The target is a DUF6036 family nucleotidyltransferase from Roseivirga pacifica, possibly only one domain of it.

Target sequence: MNNLFNPDFIDFLTCFNRFGVKYILVGGYSVVLHGYPRTTGDMDLWTECSKENYGSIVRAFDCFDLPVFDMTEDNFLDTENLNVFRFGRPPVAIDLITKVTGLDFASAWNRKEVASFEGLSVNYLHLSDLKTTKLATGRPKDINDLQNLE

Starting binder, a minibinder of 87 residues: RRKLTPEERERMRRELEERREAVERRGEADEEDIQAIRRIYRKYFGETKFGRFLFRYLRFAEDQGYDLLEAIRQVLEMLLRVVDAAQ

The predicted pose of the binder on its target:
Amino acid sequence: MNNLFNPDFIDFLTCFNRFGVKYILVGGYSVVLHGYPRTTGDMDLWTECSKENYGSIVRAFDCFDLPVFDMTEDNFLDTENLNVFRFGRPPVAIDLITKVTGLDFASAWNRKEVASFEGLSVNYLHLSDLKTTKLATGRPKDINDLQNLE
Amino acid sequence: RRKLTPEERERMRRELEERREAVERRGEADEEDIQAIRRIYRKYFGETKFGRFLFRYLRFAEDQGYDLLEAIRQVLEMLLRVVDAAQ
């Protein structure tokens, strides 16, 4: 509970919040936040795919001392060819996701939930949206998550 | 993020490449390699959030019995890209 996020993920999200990045936590951490405790390693962040948000992300990366490498404005905005940018390696990776099948960012943003951990606000998927993503992917672990999410 | 002079970039690049060559010659990696890479990074960038994240990753890989040689290869390649981005 007190150790839900590793310290590096806390620092990363602190930088995101500081620069106003629009993001919603998805994937395994969002399942845990909805009350199904299970092991998760990677942090999956669905980010608004916009020029303004890209600029905020660049400033947040600088705050974290992380280069953006090959994530340029052009390829960040090109959701037809690239939807995920990974920083690190499993089981300790941060994924920036620019498109989630079955959901619209603006709508999910309006429904998003916020949790507080050690003074850090964390945006995460509303339960209904989380279930939508699990139904859309349908992997065995996704079906297992659905069974444990009311 | 700290900028490096052209001379600093070349020196750091050489140090990273020497460590990569040493690791490849042995065909294995150990904690001494982790510490050597950490010393190179800290020499040029000091203590940074990214640096802490990166070396905690290497410690985790070693502690959990993951392929440390491959983890070190990936970190060295990433740091060479960091050097190029530090202009």

Every structure and every binding outcome below is a computed prediction; none has been measured.

## Trial 1: F50M + Y57F + M78S

What happens to predicted binding with F50M + Y57F + M78S is that it goes down, so the starting design remains the incumbent. Two of the positions are on the binder's helix 3. Phe50 packs on the target's Asp65 and Leu66 and pairs backbone to backbone with target Phe64, while Tyr57 packs on target Arg89 and Val92. The third, Met78 on helix 4, packs on target Phe69. The mutant has no reliably modelled pose, so its new contacts are unknown. Serine is small and polar, a poor match for Phe69, which may contribute, but three mutations made together can't be told apart.

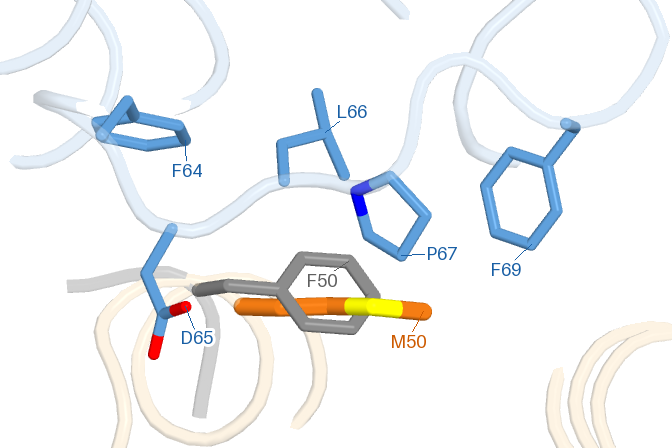
Close-up of F50M, with the old side chain in gray, the new one in orange, and the target's Phe64, Asp65, Leu66, Pro67 and Phe69 in blue. Each close-up shows one of several predicted models, with close polar atoms joined by dashes; the text goes by what most predictions agree on, which may be fewer bonds.

## Trial 2: Y66V + A71W + R81F

Once Y66V + A71W + R81F is made, the binder is predicted to grip the target more loosely than the incumbent does, and the incumbent stays. Tyr66, in a binder loop, packs on target Pro91. Ala71, on helix 4, only grazes target Arg89. Arg81, further along the same helix, packs on target Phe69 and forms a salt bridge with target Asp70. The model can't place the mutant's side chains with confidence. Phenylalanine carries no charge to answer Asp70, so the lost salt bridge is a likely factor, though the other two mutations may matter as much.

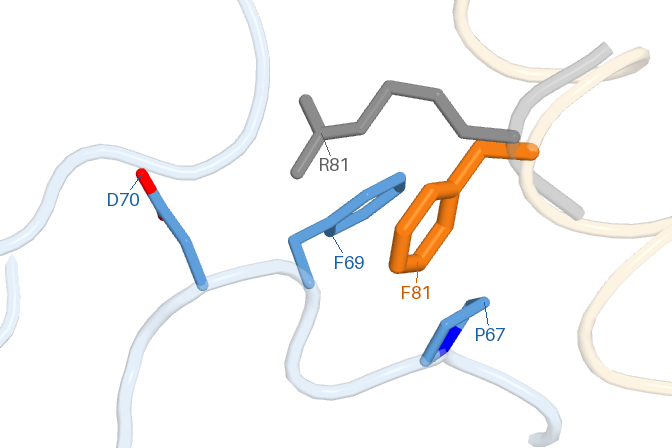
Close-up of R81F beside the target's Pro67, Phe69 and Asp70.

## Trial 3: F53N

Benchmarked against the incumbent, the F53N variant is predicted to rank lower for binding, and it is set aside. Phe53 sits on helix 3 of the binder and packs on target Asp8 and Phe64. No trustworthy pose comes back for Asn53. The probable reason is polarity: asparagine is smaller and polar, and offers Phe64 much less greasy surface than phenylalanine does.

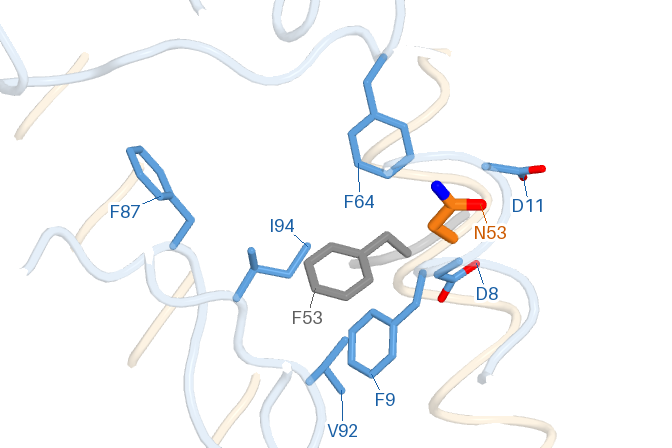
Close-up of F53N among the target's Asp8, Phe9, Asp11, Phe64, Phe87, Val92 and Ile94.

## Trial 4: R52E

Assessed R52E; the binder is predicted to underperform the incumbent, which is kept. Arg52, on helix 3, forms a salt bridge with two acidic target residues, Asp8 and Asp11. Glutamate reverses the charge. Although the mutant's own pose is too uncertain to read, repulsion between like charges is the natural inference, since a negative side chain would face two aspartates.

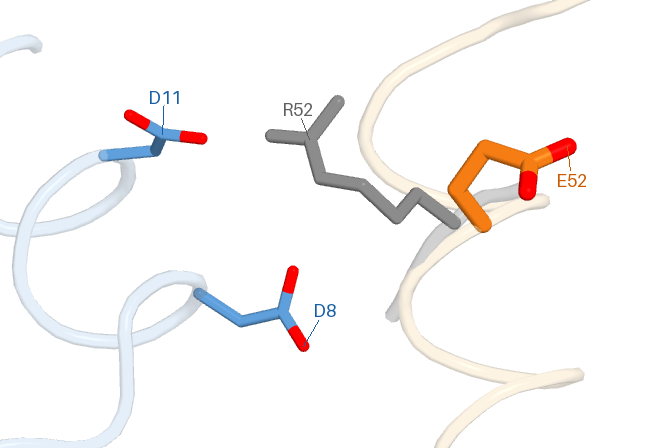
Close-up of R52E near the target's Asp8 and Asp11.

## Trial 5: F50M

The predicted grip of the F50M variant on the target loosens, and the incumbent is unchanged. This is the helix 3 mutation from the first trial, now made alone, so here the drop belongs to position 50. Phe50 packs on target Asp65 and Leu66, and its backbone pairs with that of target Phe64. Where Met50 settles is not modelled with confidence. Methionine is also nonpolar, so loss of greasy character is not an obvious explanation, and the contacts leave the cause open.

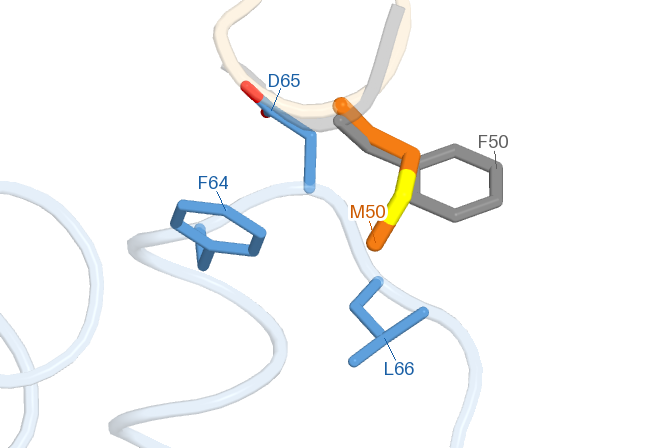
Close-up of F50M, laid onto the earlier design's pose, with the target's Phe64, Asp65 and Leu66.

## Trial 6: R56A

What happens to binding with R56A, according to the prediction, is that it goes down; the incumbent stands. Arg56, on helix 3, both packs on target Asp8 and forms a salt bridge with it. Alanine has neither the charge nor the length to do the same. That loss probably explains the result, though the mutant's pose is too unsure to confirm it.

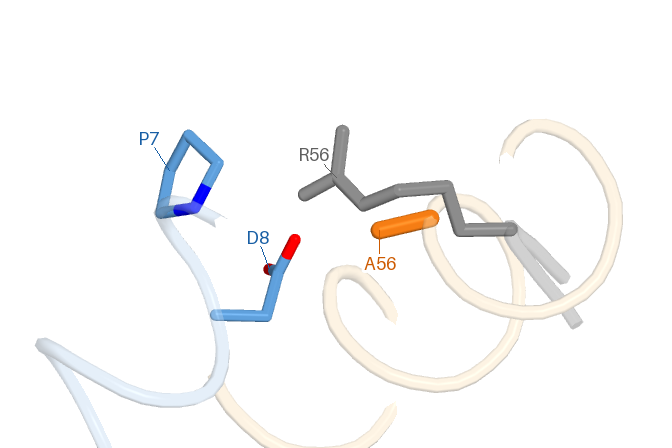
Close-up of R56A beside the target's Pro7 and Asp8.

## Trial 7: Q74F

Once Q74F is made, the binder is predicted to grip the target much more tightly than the incumbent does, and this mutant becomes the new incumbent. Gln74, on helix 4, packs on target Arg89 and hydrogen-bonds to it. Phe74 gives up that hydrogen bond but packs on both Arg89 and its neighbor Gly88. A large aromatic side chain can pack well against an arginine, and here the broader contact seems to be worth more than the hydrogen bond.

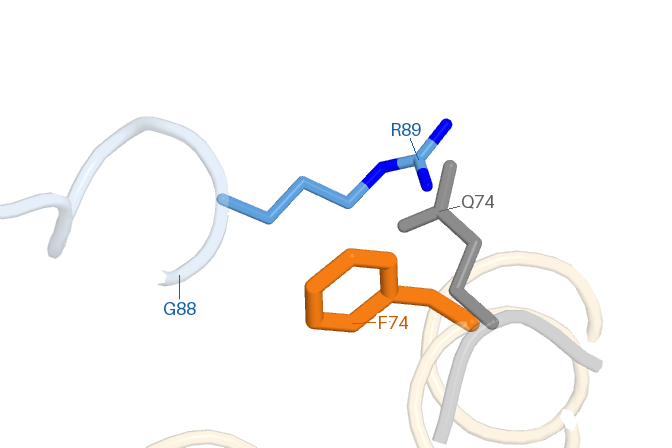
Close-up of Q74F against the target's Gly88 and Arg89.

## Trial 8: Y57M + Q64E + A71H

Benchmarked against the incumbent, the Y57M + Q64E + A71H variant is predicted to rank higher for binding, and all three mutations are carried forward. On helix 3, Tyr57 packs on target Arg89 and Val92, whereas Met57 packs on Gly88 and Arg89. Residue 64, near the end of that helix, has no steady target contact before or after. On helix 4, Ala71 has none either, but His71 packs on target Arg89, hydrogen-bonds to it, and forms another hydrogen bond to the backbone of target Pro90.

Elsewhere, the binder's Arg1 gains a salt bridge with target Asp62, while Arg56 keeps its salt bridge with Asp8 but no longer packs on it. The new polar contacts of His71 are the most visible gain, yet the trial doesn't isolate any one mutation.

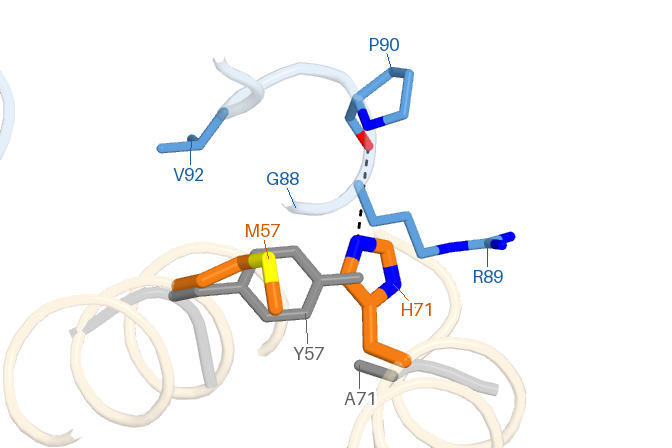
Close-up of Y57M and A71H with the target's Gly88, Arg89, Pro90 and Val92.

## Trial 9: R56K

Assessed R56K; the binder is predicted to underperform the incumbent by a wide margin, and the incumbent holds. Arg56 forms a salt bridge with target Asp8. Lysine keeps the positive charge, yet the mutant has no dependable pose. Together with the earlier drop for alanine, this suggests that charge alone is not enough here and that something about arginine's larger, differently shaped head group matters. The contacts don't show what.

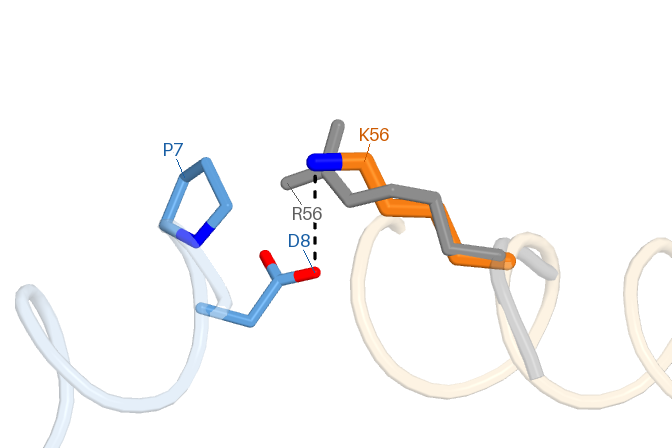
Close-up of R56K beside the target's Pro7 and Asp8.

## Trial 10: F50L

The predicted grip of the F50L variant on the target tightens, and the mutant takes over as incumbent. Leu50 keeps the backbone pairing with target Phe64 and still packs on Asp65 and Leu66. It loses the side-chain packing on Phe64 that Phe50 has, and nearby Met57 no longer packs on target Arg89. On contacts alone this looks like a small loss, so they don't explain the gain. Leucine is a compact nonpolar side chain that may simply fit better beside Leu66, but that is a tentative reading.

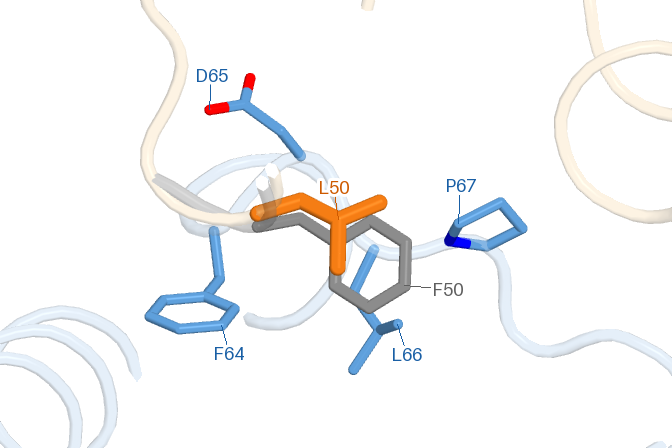
Close-up of F50L with the target's Phe64, Asp65, Leu66 and Pro67.

## Trial 11: L50N

What happens to binding with L50N is that it is predicted to go down sharply, and the incumbent remains. Leu50 packs on target Asp65 and Leu66 while its backbone pairs with Phe64. Asparagine is close to leucine in size but polar, so the likely problem is the loss of a nonpolar surface against Leu66. The model has no firm placement for the mutant.

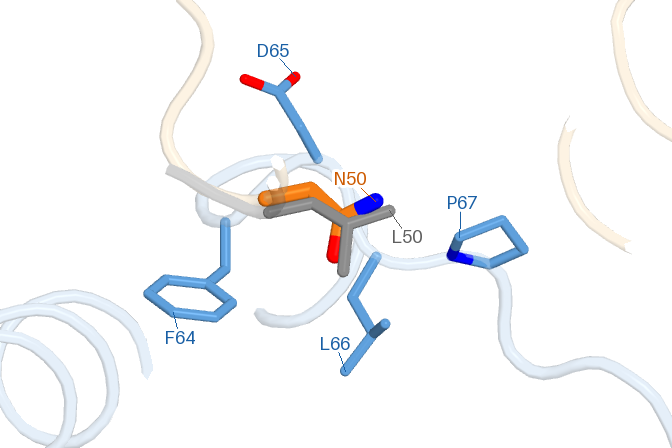
Close-up of L50N with the target's Phe64, Asp65, Leu66 and Pro67.

## Trial 12: F53H

Once F53H is made, the binder is predicted to grip the target far more loosely than the incumbent does, so the mutation is dropped. In the incumbent, Phe53 packs on target Asp8, Phe64 and Gly88, and its backbone hydrogen-bonds to Asp8. Histidine keeps a ring but is more polar, and its pose is not resolved with confidence. With asparagine also predicted to weaken binding here, the position appears to need a greasy side chain.

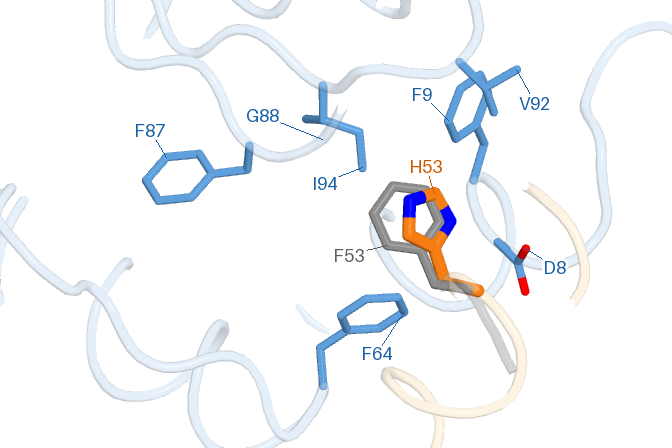
Close-up of F53H among the target's Asp8, Phe9, Phe64, Phe87, Gly88, Val92 and Ile94.

## Trial 13: R1M + F60L + F74N

Benchmarked against the incumbent, the R1M + F60L + F74N variant is predicted to rank lower for binding, and the incumbent stays. This mutant's contacts can be read. At the start of the binder, Met1 keeps the backbone hydrogen bond to target Asp62 and the packing on Pro67, but loses Arg1's packing on Asp65 and Leu66 and its hydrogen bond to the backbone of Leu66. Leu60, on helix 3, merely grazes target Pro91 and Val92, where Phe60 packs on both. Asn74 packs on Arg89 but no longer on Gly88, and His71 loses its hydrogen bond to Arg89. Contact shrinks at all three sites, so the blame can't be divided.

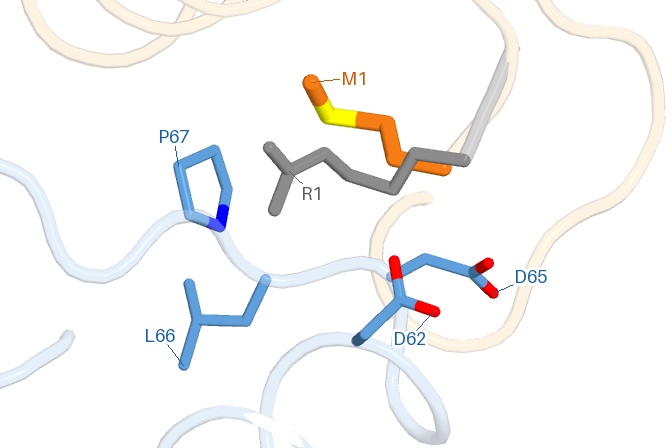
Close-up of R1M with the target's Asp62, Asp65, Leu66 and Pro67.

## Trial 14: K49W + R52H + R81F

Assessed K49W + R52H + R81F; the binder is predicted to fall far short of the incumbent, which is kept. Lys49, on helix 3, packs on target Cys15 and Phe64, hydrogen-bonds through its side chain to the backbone of Cys63, and through its own backbone to Asp65. Arg52 now makes only slight contact with target Asp8 and Asp11. Arg81 packs on Phe69 and forms a salt bridge with Asp70. The mutant lacks a reliable pose. All three mutations remove or weaken a positive charge near an acidic surface, a plausible shared cause, but their separate effects are unknown.

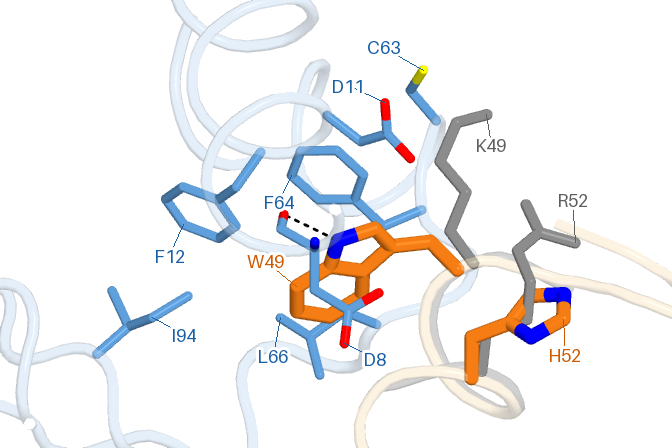
Close-up of K49W and R52H with the target's Asp8, Asp11, Phe12, Cys63, Phe64, Leu66 and Ile94.

## Trial 15: T48I

The predicted grip of the T48I variant on the target loosens greatly, and the incumbent is retained. Thr48, in the loop just before helix 3, packs on target Asp65. Isoleucine is bulkier and can't hydrogen-bond through its side chain, so it is probably a poorer neighbor for a charged aspartate. Still, one modest contact hardly accounts for so large a drop, and the mutant's pose is too uncertain to help.

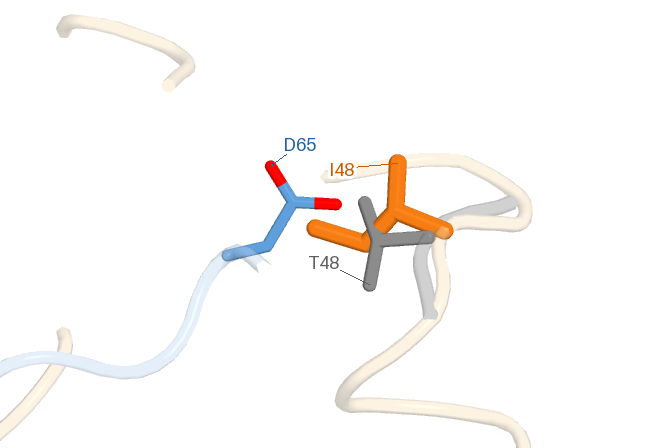
Close-up of T48I beside the target's Asp65.

## Trial 16: H71V

What happens to binding with H71V is that it is predicted to go down by a large amount, leaving the incumbent in place. His71 packs on target Arg89, hydrogen-bonds to it, and hydrogen-bonds to the backbone of Pro90. Val71 has no steady contact with the target at all. Elsewhere, Arg56 regains packing on Asp8, but Arg1 loses its hydrogen bond to the backbone of Leu66, and both Phe53 and Met57 stop packing on Gly88. Valine can't form side-chain hydrogen bonds, which is the likeliest reason for the loss.

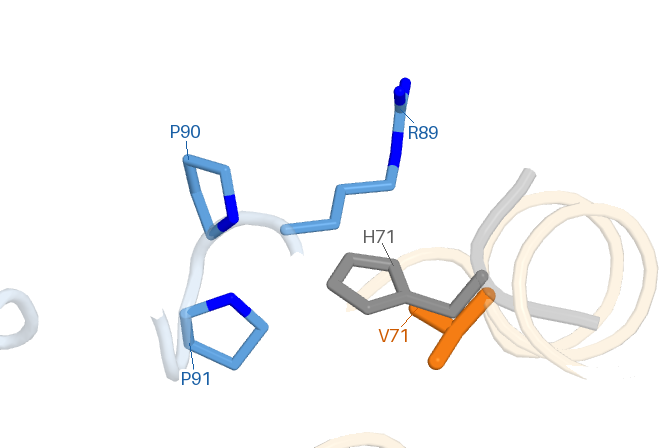
Close-up of H71V with the target's Arg89, Pro90 and Pro91.

## The best design

The best design is the mutant from trial 10. It differs from the start by Q74F, Y57M, Q64E, A71H and F50L, and is predicted to bind far better than the starting design.

Final binder: RRKLTPEERERMRRELEERREAVERRGEADEEDIQAIRRIYRKYFGETKLGRFLFRMLRFAEDEGYDLLEHIRFVLEMLLRVVDAAQ

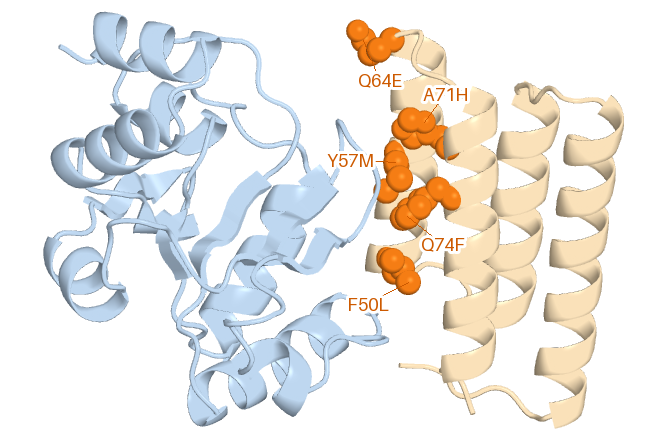
The whole final complex, with the target in pale blue, the binder in pale orange, and the side chains that differ from the start as orange spheres.

## What this target wants from a binder

The predictions favor a binder that meets the target's Gly88, Arg89 and Pro90 with helix 4. Phenylalanine at 74 is the clearest single gain, and histidine at 71 looks valuable for its hydrogen bonds, since valine there costs a great deal. Methionine at 57 arrived in a winning combination, so its own worth is unproven.

On helix 3, they favor a nonpolar side chain at 50 and 53. Position 50 is selective: leucine does better than phenylalanine, methionine does worse than phenylalanine, and asparagine is a poor replacement for leucine. At 53, phenylalanine beats both polar replacements tried.

Near the target's aspartates, they favor positive charge. Arginine is preferred at 56, where even lysine fails to substitute, and a negative charge at 52 is best avoided. Keeping Lys49 and Arg81 is sensible, although they were changed only alongside other residues. The same doubt covers Arg1, Phe60, Tyr66 and Met78, whose contacts support keeping them. Thr48 also appears worth leaving alone, for reasons the contacts only partly show.